User: The target is a bacterial HTH arsR-type domain-containing protein. Where does this 93-residue minibinder sit on it?

Target sequence: MKYPSLPHAHDVQADLESIESGLCQAERFETVAELFKQLSDTTRLRIFWLLCHTEQCVINISALMEMSSPAVSHHLRVLRSCGLIVSRREGKEVYYRAADNPQAQLLHKTTEQVMAIACPE

Starting binder: GRAEIERLARELLDAAREALRISRDPGSSRRERYSAYDIVIFIRDRLSNAVGGAPAELTAALDQSYADDDAEAMLAVAERHVRLVREQLRRER

The two are predicted to dock like this:
Amino acid sequence: MKYPSLPHAHDVQADLESIESGLCQAERFETVAELFKQLSDTTRLRIFWLLCHTEQCVINISALMEMSSPAVSHHLRVLRSCGLIVSRREGKEVYYRAADNPQAQLLHKTTEQVMAIACPE
Amino acid sequence: GRAEIERLARELLDAAREALRISRDPGSSRRERYSAYDIVIFIRDRLSNAVGGAPAELTAALDQSYADDDAEAMLAVAERHVRLVREQLRRER
């Protein structure tokens, strides 16, 4: 039988073998779910979006977000641990920007596309 | 490797000592203190990455010292972290 036995026999046009193979990769779903969980915070998402468009130090992010430096620093550490932002030191300052990797680029584009759909004007 | 880890450990202590010096300077500004703290955090993160991670309590304690604007606590936590890293290096011989 090409299709696994399901509790209900439905007219299914999906490739059930590929679906079952994908579902068995539970660790990959855990990795993706953790990434989305870290961006489910409105403040952290706003900081990530800001850093997709500019490179900034903590004090400037604090001013733009109207937040304390410790609160900003916490969000930056979470974003950095997810691989979504990078830091560099220049003299007495540390600067942050969105990472130039496929995950960060995708999440930036997704954020803007979801905003366009949910808030069309 | 081992040499890079020891360099980062020394840099962490130097940055924390500099942050303490700045915090005790009556002419220093809040901006200067937090810029110095940011450097300590930056080096701490690089050291943690080089050794494969850090205990959660050391990470939380340094973050708390930052939030408390407490350069003495920050140096004490940095010293604990470096001691742990150097002990780990000795055990790998």
């Amino acid at each position: 039988m090409k299709y696994p036995s399901l509790p209900h026999a439905h007219d299914v046009q999906a490739d059930l073998e590929s679906i079952e193979s994908g579902l068995c990769q539970a660790e990959r779903f855990e990795t993706v779910a953790e990434l989305f969980k870290q961006l489910s915070d409105t403040t952290r998402l706003r900081i990530f979006w800001l850093l997709c468009h500019t490179e900034q130090c903590v004090i400037n992010i604090s001013a733009l977000m109207e937040m304390s430096s410790p609160a900003v620093s916490h969000h930056l550490r979470v974003l950095r641990s997810c691989g979504l932002i990078v830091s560099r030191r220049e003299g007495k300052e540390v600067y942050y920007r969105a990472a130039d990797n496929p995950q960060a680029q995708l999440l930036h584009k997704t954020t803007e596309q979801v905003m366009a759909i949910a808030c069309p004007e | 490797g081992r040499a890079e880890i020891e360099r980062l450990a020394r840099e962490l202590l130097d940055a924390a000592r500099e942050a303490l010096r700045i915090s005790r300077d009556p002419g220093s500004s809040r901006r200067e203190r937090y810029s110095a703290y940011d450097i300590v955090i930056f080096i701490r993160d690089r050291l943690s990455n080089a050794v494969g991670g850090a205990p959660a309590e050391l990470t939380a304690a340094l973050d708390q010292s930052y939030a408390d604007d407490d350069a003495e606590a920050m140096l004490a936590v940095a010293e604990r972290h470096v001691r742990l890293v150097r002990e780990q290096l000795r055990r790998e011989r």

Reply: The binder's second and third helices cover a site made of target helices, carrying V58, I59, P70, R77 and R80, and two strands with their connecting loop, from S87 to V94. Every structure and binding effect described here is computed, not measured.

User: What does D63->L do in the binder's third helix?

Reply: D63 forms a salt bridge with target R77. Leucine is expected to reduce affinity. The mutant cannot be placed reliably, but losing that charge pair is a plausible cause.

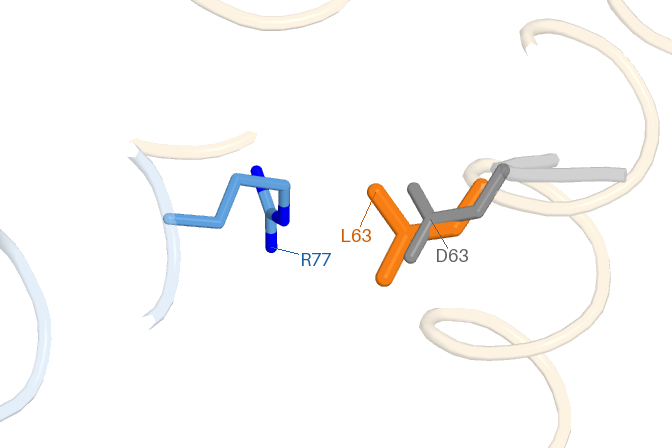
D63->L beside target R77, with the old side chain gray, the new one orange and target residues blue. Dashes in these pictures mark polar contacts in a single prediction; some don't hold up in repeat predictions, and the text doesn't count them.

User: And F42->E, in the second helix?

Reply: F42 lies against target S87, R88, R89 and V94. Predicted binding is much weaker, and no dependable pose emerges. Glutamate probably cannot replace a broad ring covering these strands.

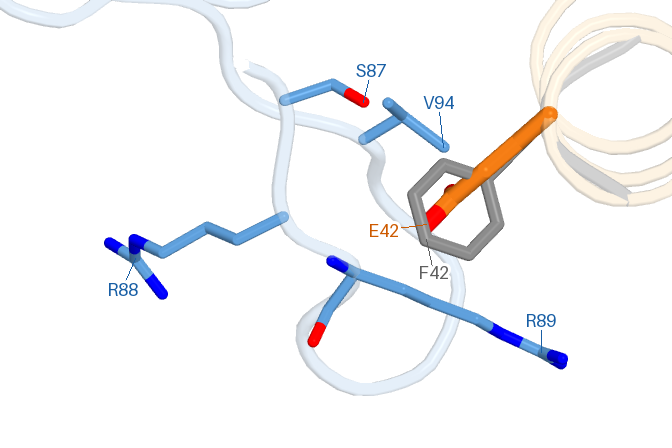
F42->E, overlaid on the earlier design's pose, with target S87, R88, R89 and V94.

User: What about R44->F, on the same helix?

Reply: R44 only grazes target R77. This mutant outperforms the start in silico and becomes the current lead. F44 has no lasting target contact, but binder D45 now forms a salt bridge with R77 and binder T59 rests against it, while binder Y34 leaves target P70. Removing a positive charge near R77 may help indirectly.

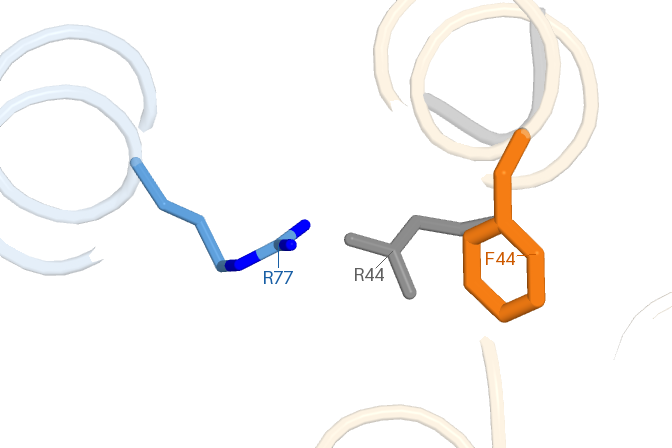
R44->F near target R77.

User: How does its neighbor I43->Y fare?

Reply: I43 hardly reaches target R89. Tyrosine is expected to enhance affinity greatly, and it is kept. It lies along R89 and hydrogen-bonds to it, suggesting that a longer, polar-tipped ring suits this arginine.

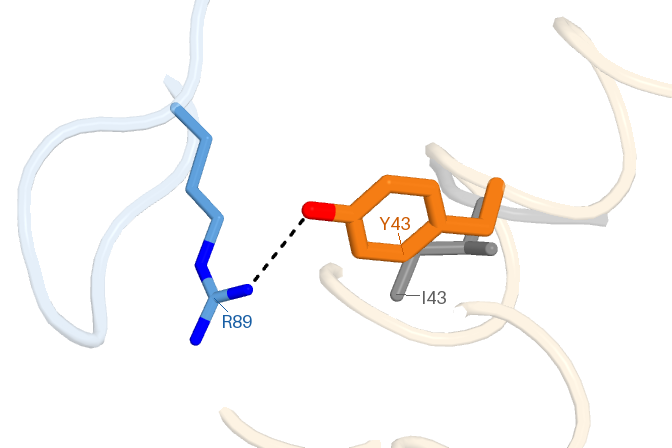
I43->Y beside target R89.

User: What happens with S35->R + A67->W?

Reply: S35, in the second helix, hydrogen-bonds to target E93; A67, in the third, touches target P70. The pair underperforms badly in silico and is dropped. R35 forms a salt bridge with E93, and W67 meets target P70 and A71. These favorable-looking contacts do not explain the loss.

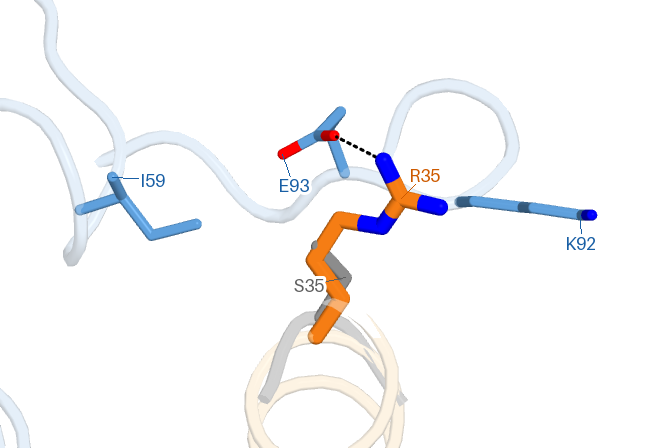
S35->R with target I59, K92 and E93.

User: And R46->Q, in the second helix?

Reply: R46 hydrogen-bonds to the backbone of target S87. Predicted binding is stronger with glutamine, making this the current lead. Yet Q46 merely brushes S87, binder A67 leaves target P70, and binder D38 approaches the like-charged target E93. The gain may instead come from shedding positive charge beside an arginine-rich surface.

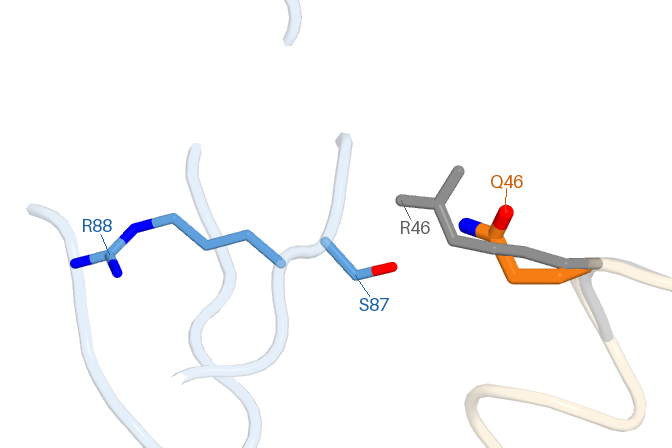
R46->Q with target S87 and R88.

User: What does Q46->S + T59->D do?

Reply: Q46 skims target S87, and T59, in the third helix, touches target R77. Together the mutations are expected to enhance affinity, and both carry forward. S46 hydrogen-bonds to target R80, while D59 makes a salt bridge and a backbone hydrogen bond with R77. Binder I41 and L62 also close against R77, and R80 gains a backbone hydrogen bond with binder F42 but loses its salt bridge to binder D45. Fuller engagement of R77 probably helps, though neither mutation can be credited alone.

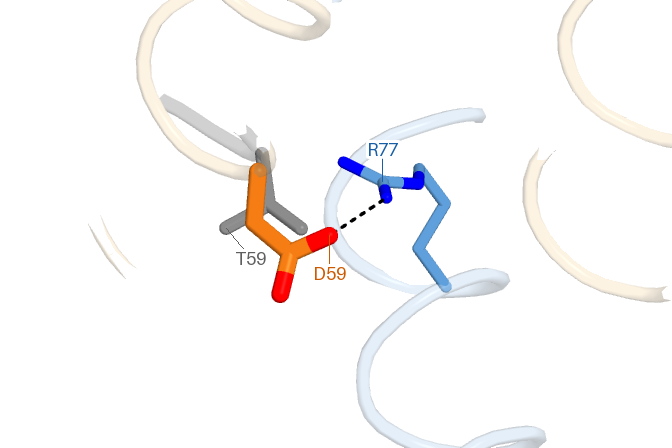
T59->D beside target R77.

User: How about R31->V + A67->M?

Reply: R31, in the second helix, rests on target I59, and A67 scarcely meets target P70. Predicted binding is about the same, so the current lead stays. V31 keeps the I59 contact and M67 reaches P70, with no apparent net benefit.

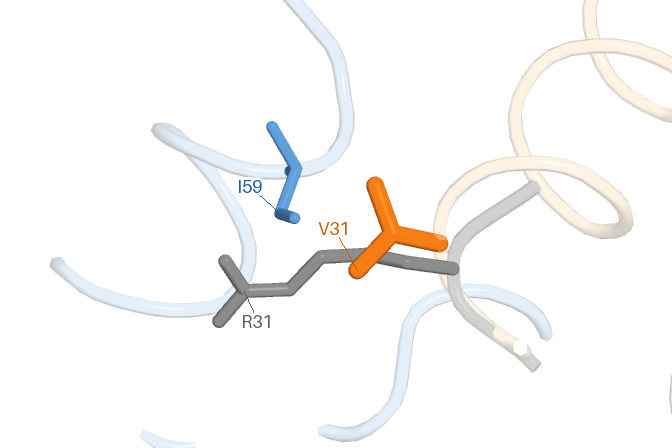
R31->V beside target I59.

User: And I39->Y + D45->N, both in the second helix?

Reply: I39 sits against target R89 and K92. D45 touches target R80 and pairs with target R77. This mutant is expected to reduce affinity sharply and is set aside. Its pose is uncertain; added bulk at 39, lost charge at 45, or both could be responsible.

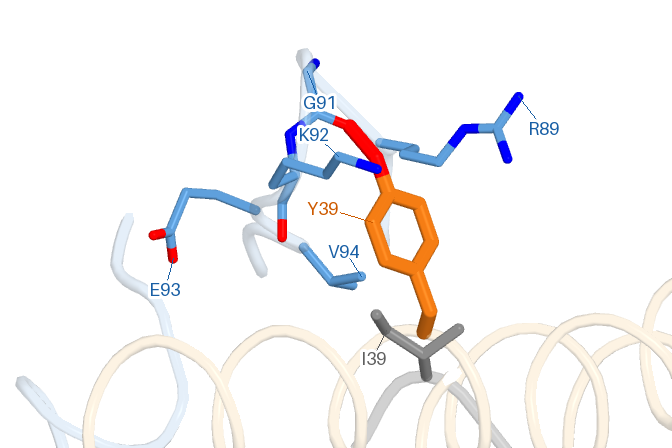
I39->Y with target R89, G91, K92, E93 and V94.

User: What comes of I39->F + F42->N?

Reply: I39 contacts target R89 and K92, while F42 covers target S87 to R89 and V94. The mutant underperforms the current lead in silico. F39 extends to target E93 and V94. N42 keeps V94 and hydrogen-bonds to S87 and R89, but gives up most of the ring's packing. Among other shifts, binder D45 leaves target R80. The new hydrogen bonds may not repay the lost packing, although either mutation could contribute.

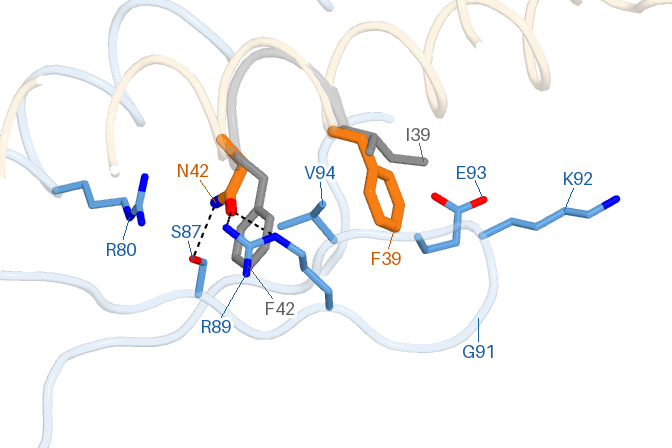
I39->F + F42->N with target residues including R80, S87, R89, K92 and V94.

User: What about D25->N + A76->R?

Reply: Neither D25, in a binder loop, nor A76, in the fourth helix, touches the target consistently. Predicted affinity is essentially unchanged, and neither mutation is kept. The replacements also stay off the interface, which likely explains it.

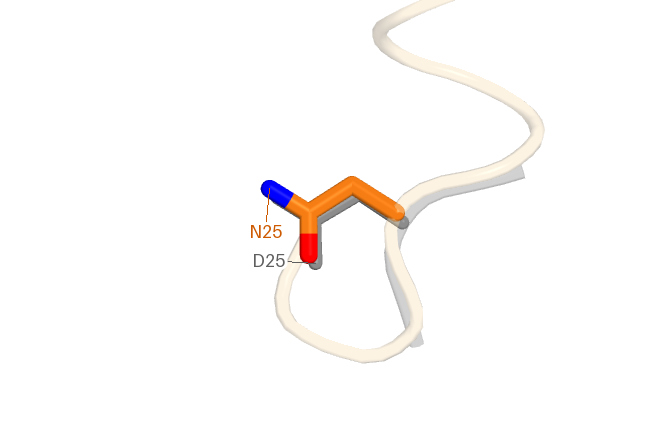
D25->N, with no target residue close enough to draw.

User: And D38->N + L62->K?

Reply: D38, in the second helix, touches target V58 near E93; L62, in the third, leans on target R77. Predicted binding is far weaker than for the current lead. N38 retains V58, but K62 puts a positive charge beside R77. Binder I41 loses its R77 contact, and binder D45 loses both its R77 salt bridge and its contact with target R80. Repulsion is a likely cause, though this pair alone cannot establish it.

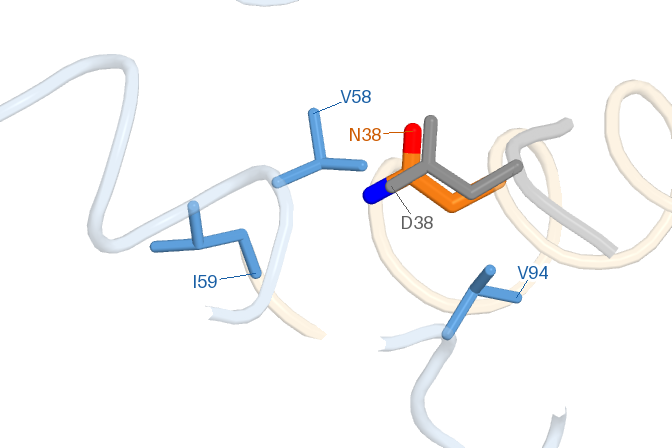
D38->N with target V58, I59 and V94.

User: What does S46->H do?

Reply: S46 hydrogen-bonds to target R80. Histidine performs comparably in silico, so serine stays. H46 bonds to both R80 and target S87, but R80 loses its backbone hydrogen bond with binder F42 and its packing with binder D45. The gains and losses may cancel.

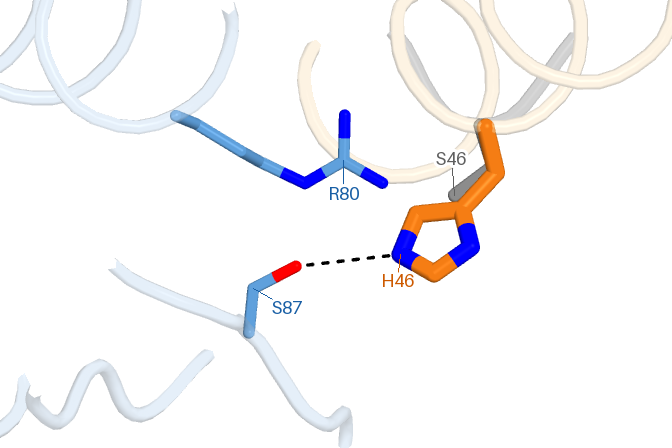
S46->H with target R80 and S87.

User: How does F42->H fare?

Reply: F42 spans target S87, R88, R89 and V94. Expected affinity holds level, and the current lead keeps phenylalanine. H42 retains all but the R89 contact and adds a hydrogen bond to S87. Beside the glutamate and asparagine mutants, this suggests that a flat ring is what matters here.

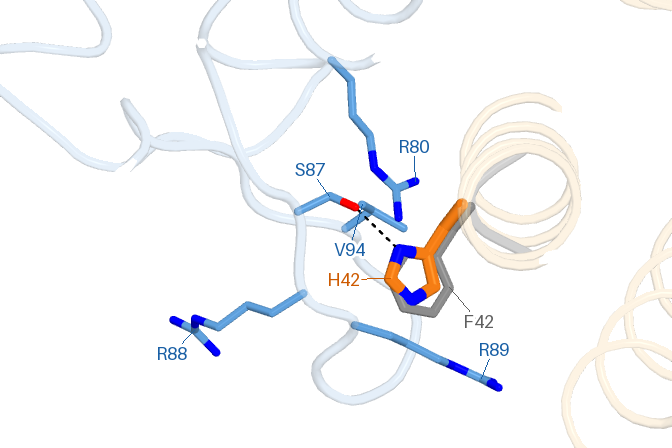
F42->H with target R80, S87, R88, R89 and V94.

User: And L62->W + D63->S?

Reply: L62 touches target R77, while D63 forms a salt bridge with it and hydrogen-bonds to target H74. A large drop in affinity is predicted, so neither is adopted. W62 still meets R77, but S63 loses both polar interactions. That echoes D63->L, although tryptophan's bulk may also cost something.

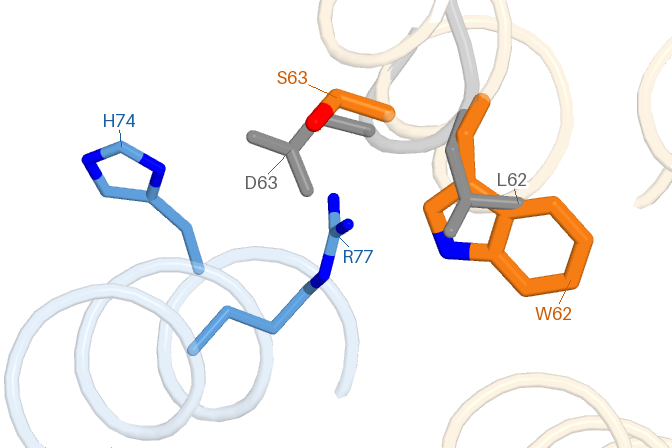
L62->W + D63->S with target H74 and R77.

User: What about D38->N alone?

Reply: D38 rests on target V58, close to the negative target E93. Predicted binding is neither stronger nor weaker to any clear degree, and the current lead stands. N38 keeps V58 and removes the like-charge pairing, while binder L62 slips off target R77. This points to L62->K as the main liability in the earlier pair.

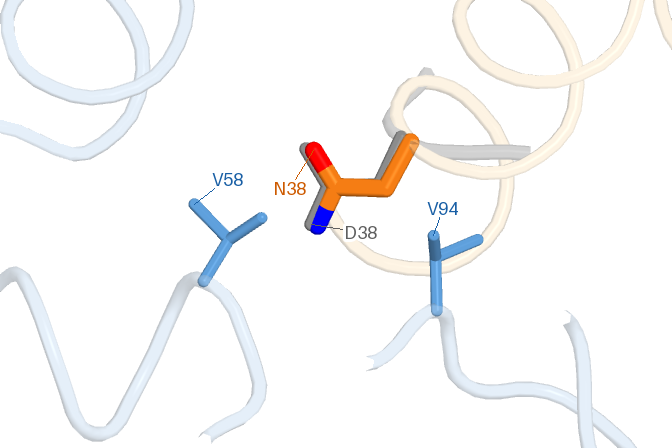
D38->N with target V58 and V94.

User: Which design is best overall?

Reply: The current lead, carrying I43->Y + R44->F + R46->S + T59->D. Its predicted binding is far stronger than the start's, and its interface is modelled with confidence.

Final binder: GRAEIERLARELLDAAREALRISRDPGSSRRERYSAYDIVIFYFDSLSNAVGGAPAELDAALDQSYADDDAEAMLAVAERHVRLVREQLRRER

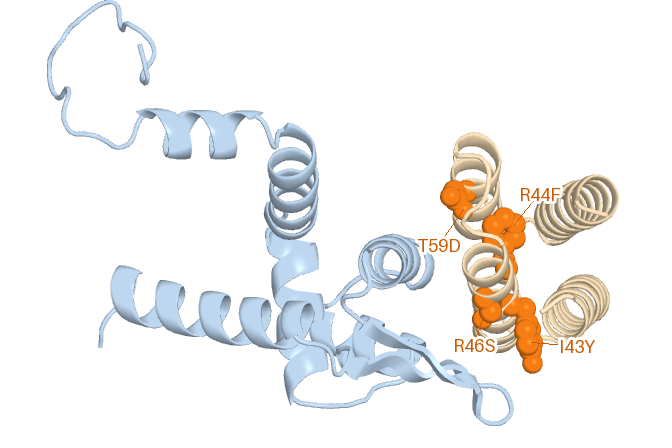
The whole final complex, with the target pale blue, the binder pale orange and side chains that differ from the start as orange spheres.

User: What does this target want from a binder?

Reply: The predictions favor acidic side chains at binder positions 45, 59 and 63 around target R77, with nonpolar I41 and L62 alongside. Over the target's strands they favor rings: phenylalanine or histidine at 42, and tyrosine at 43 to hydrogen-bond with target R89. Position 46 suits an uncharged polar residue. Binder I39 packs beside the rings, and binder Y34 and Y66 cover target S69 and P70.

They disfavor positive charge near the target's arginines, as at binder 44, 46 and probably 62, and losing either the acid at 63 or the ring at 42. Extra contacts alone, as with larger residues at 35 and 67, do not ensure stronger predicted binding.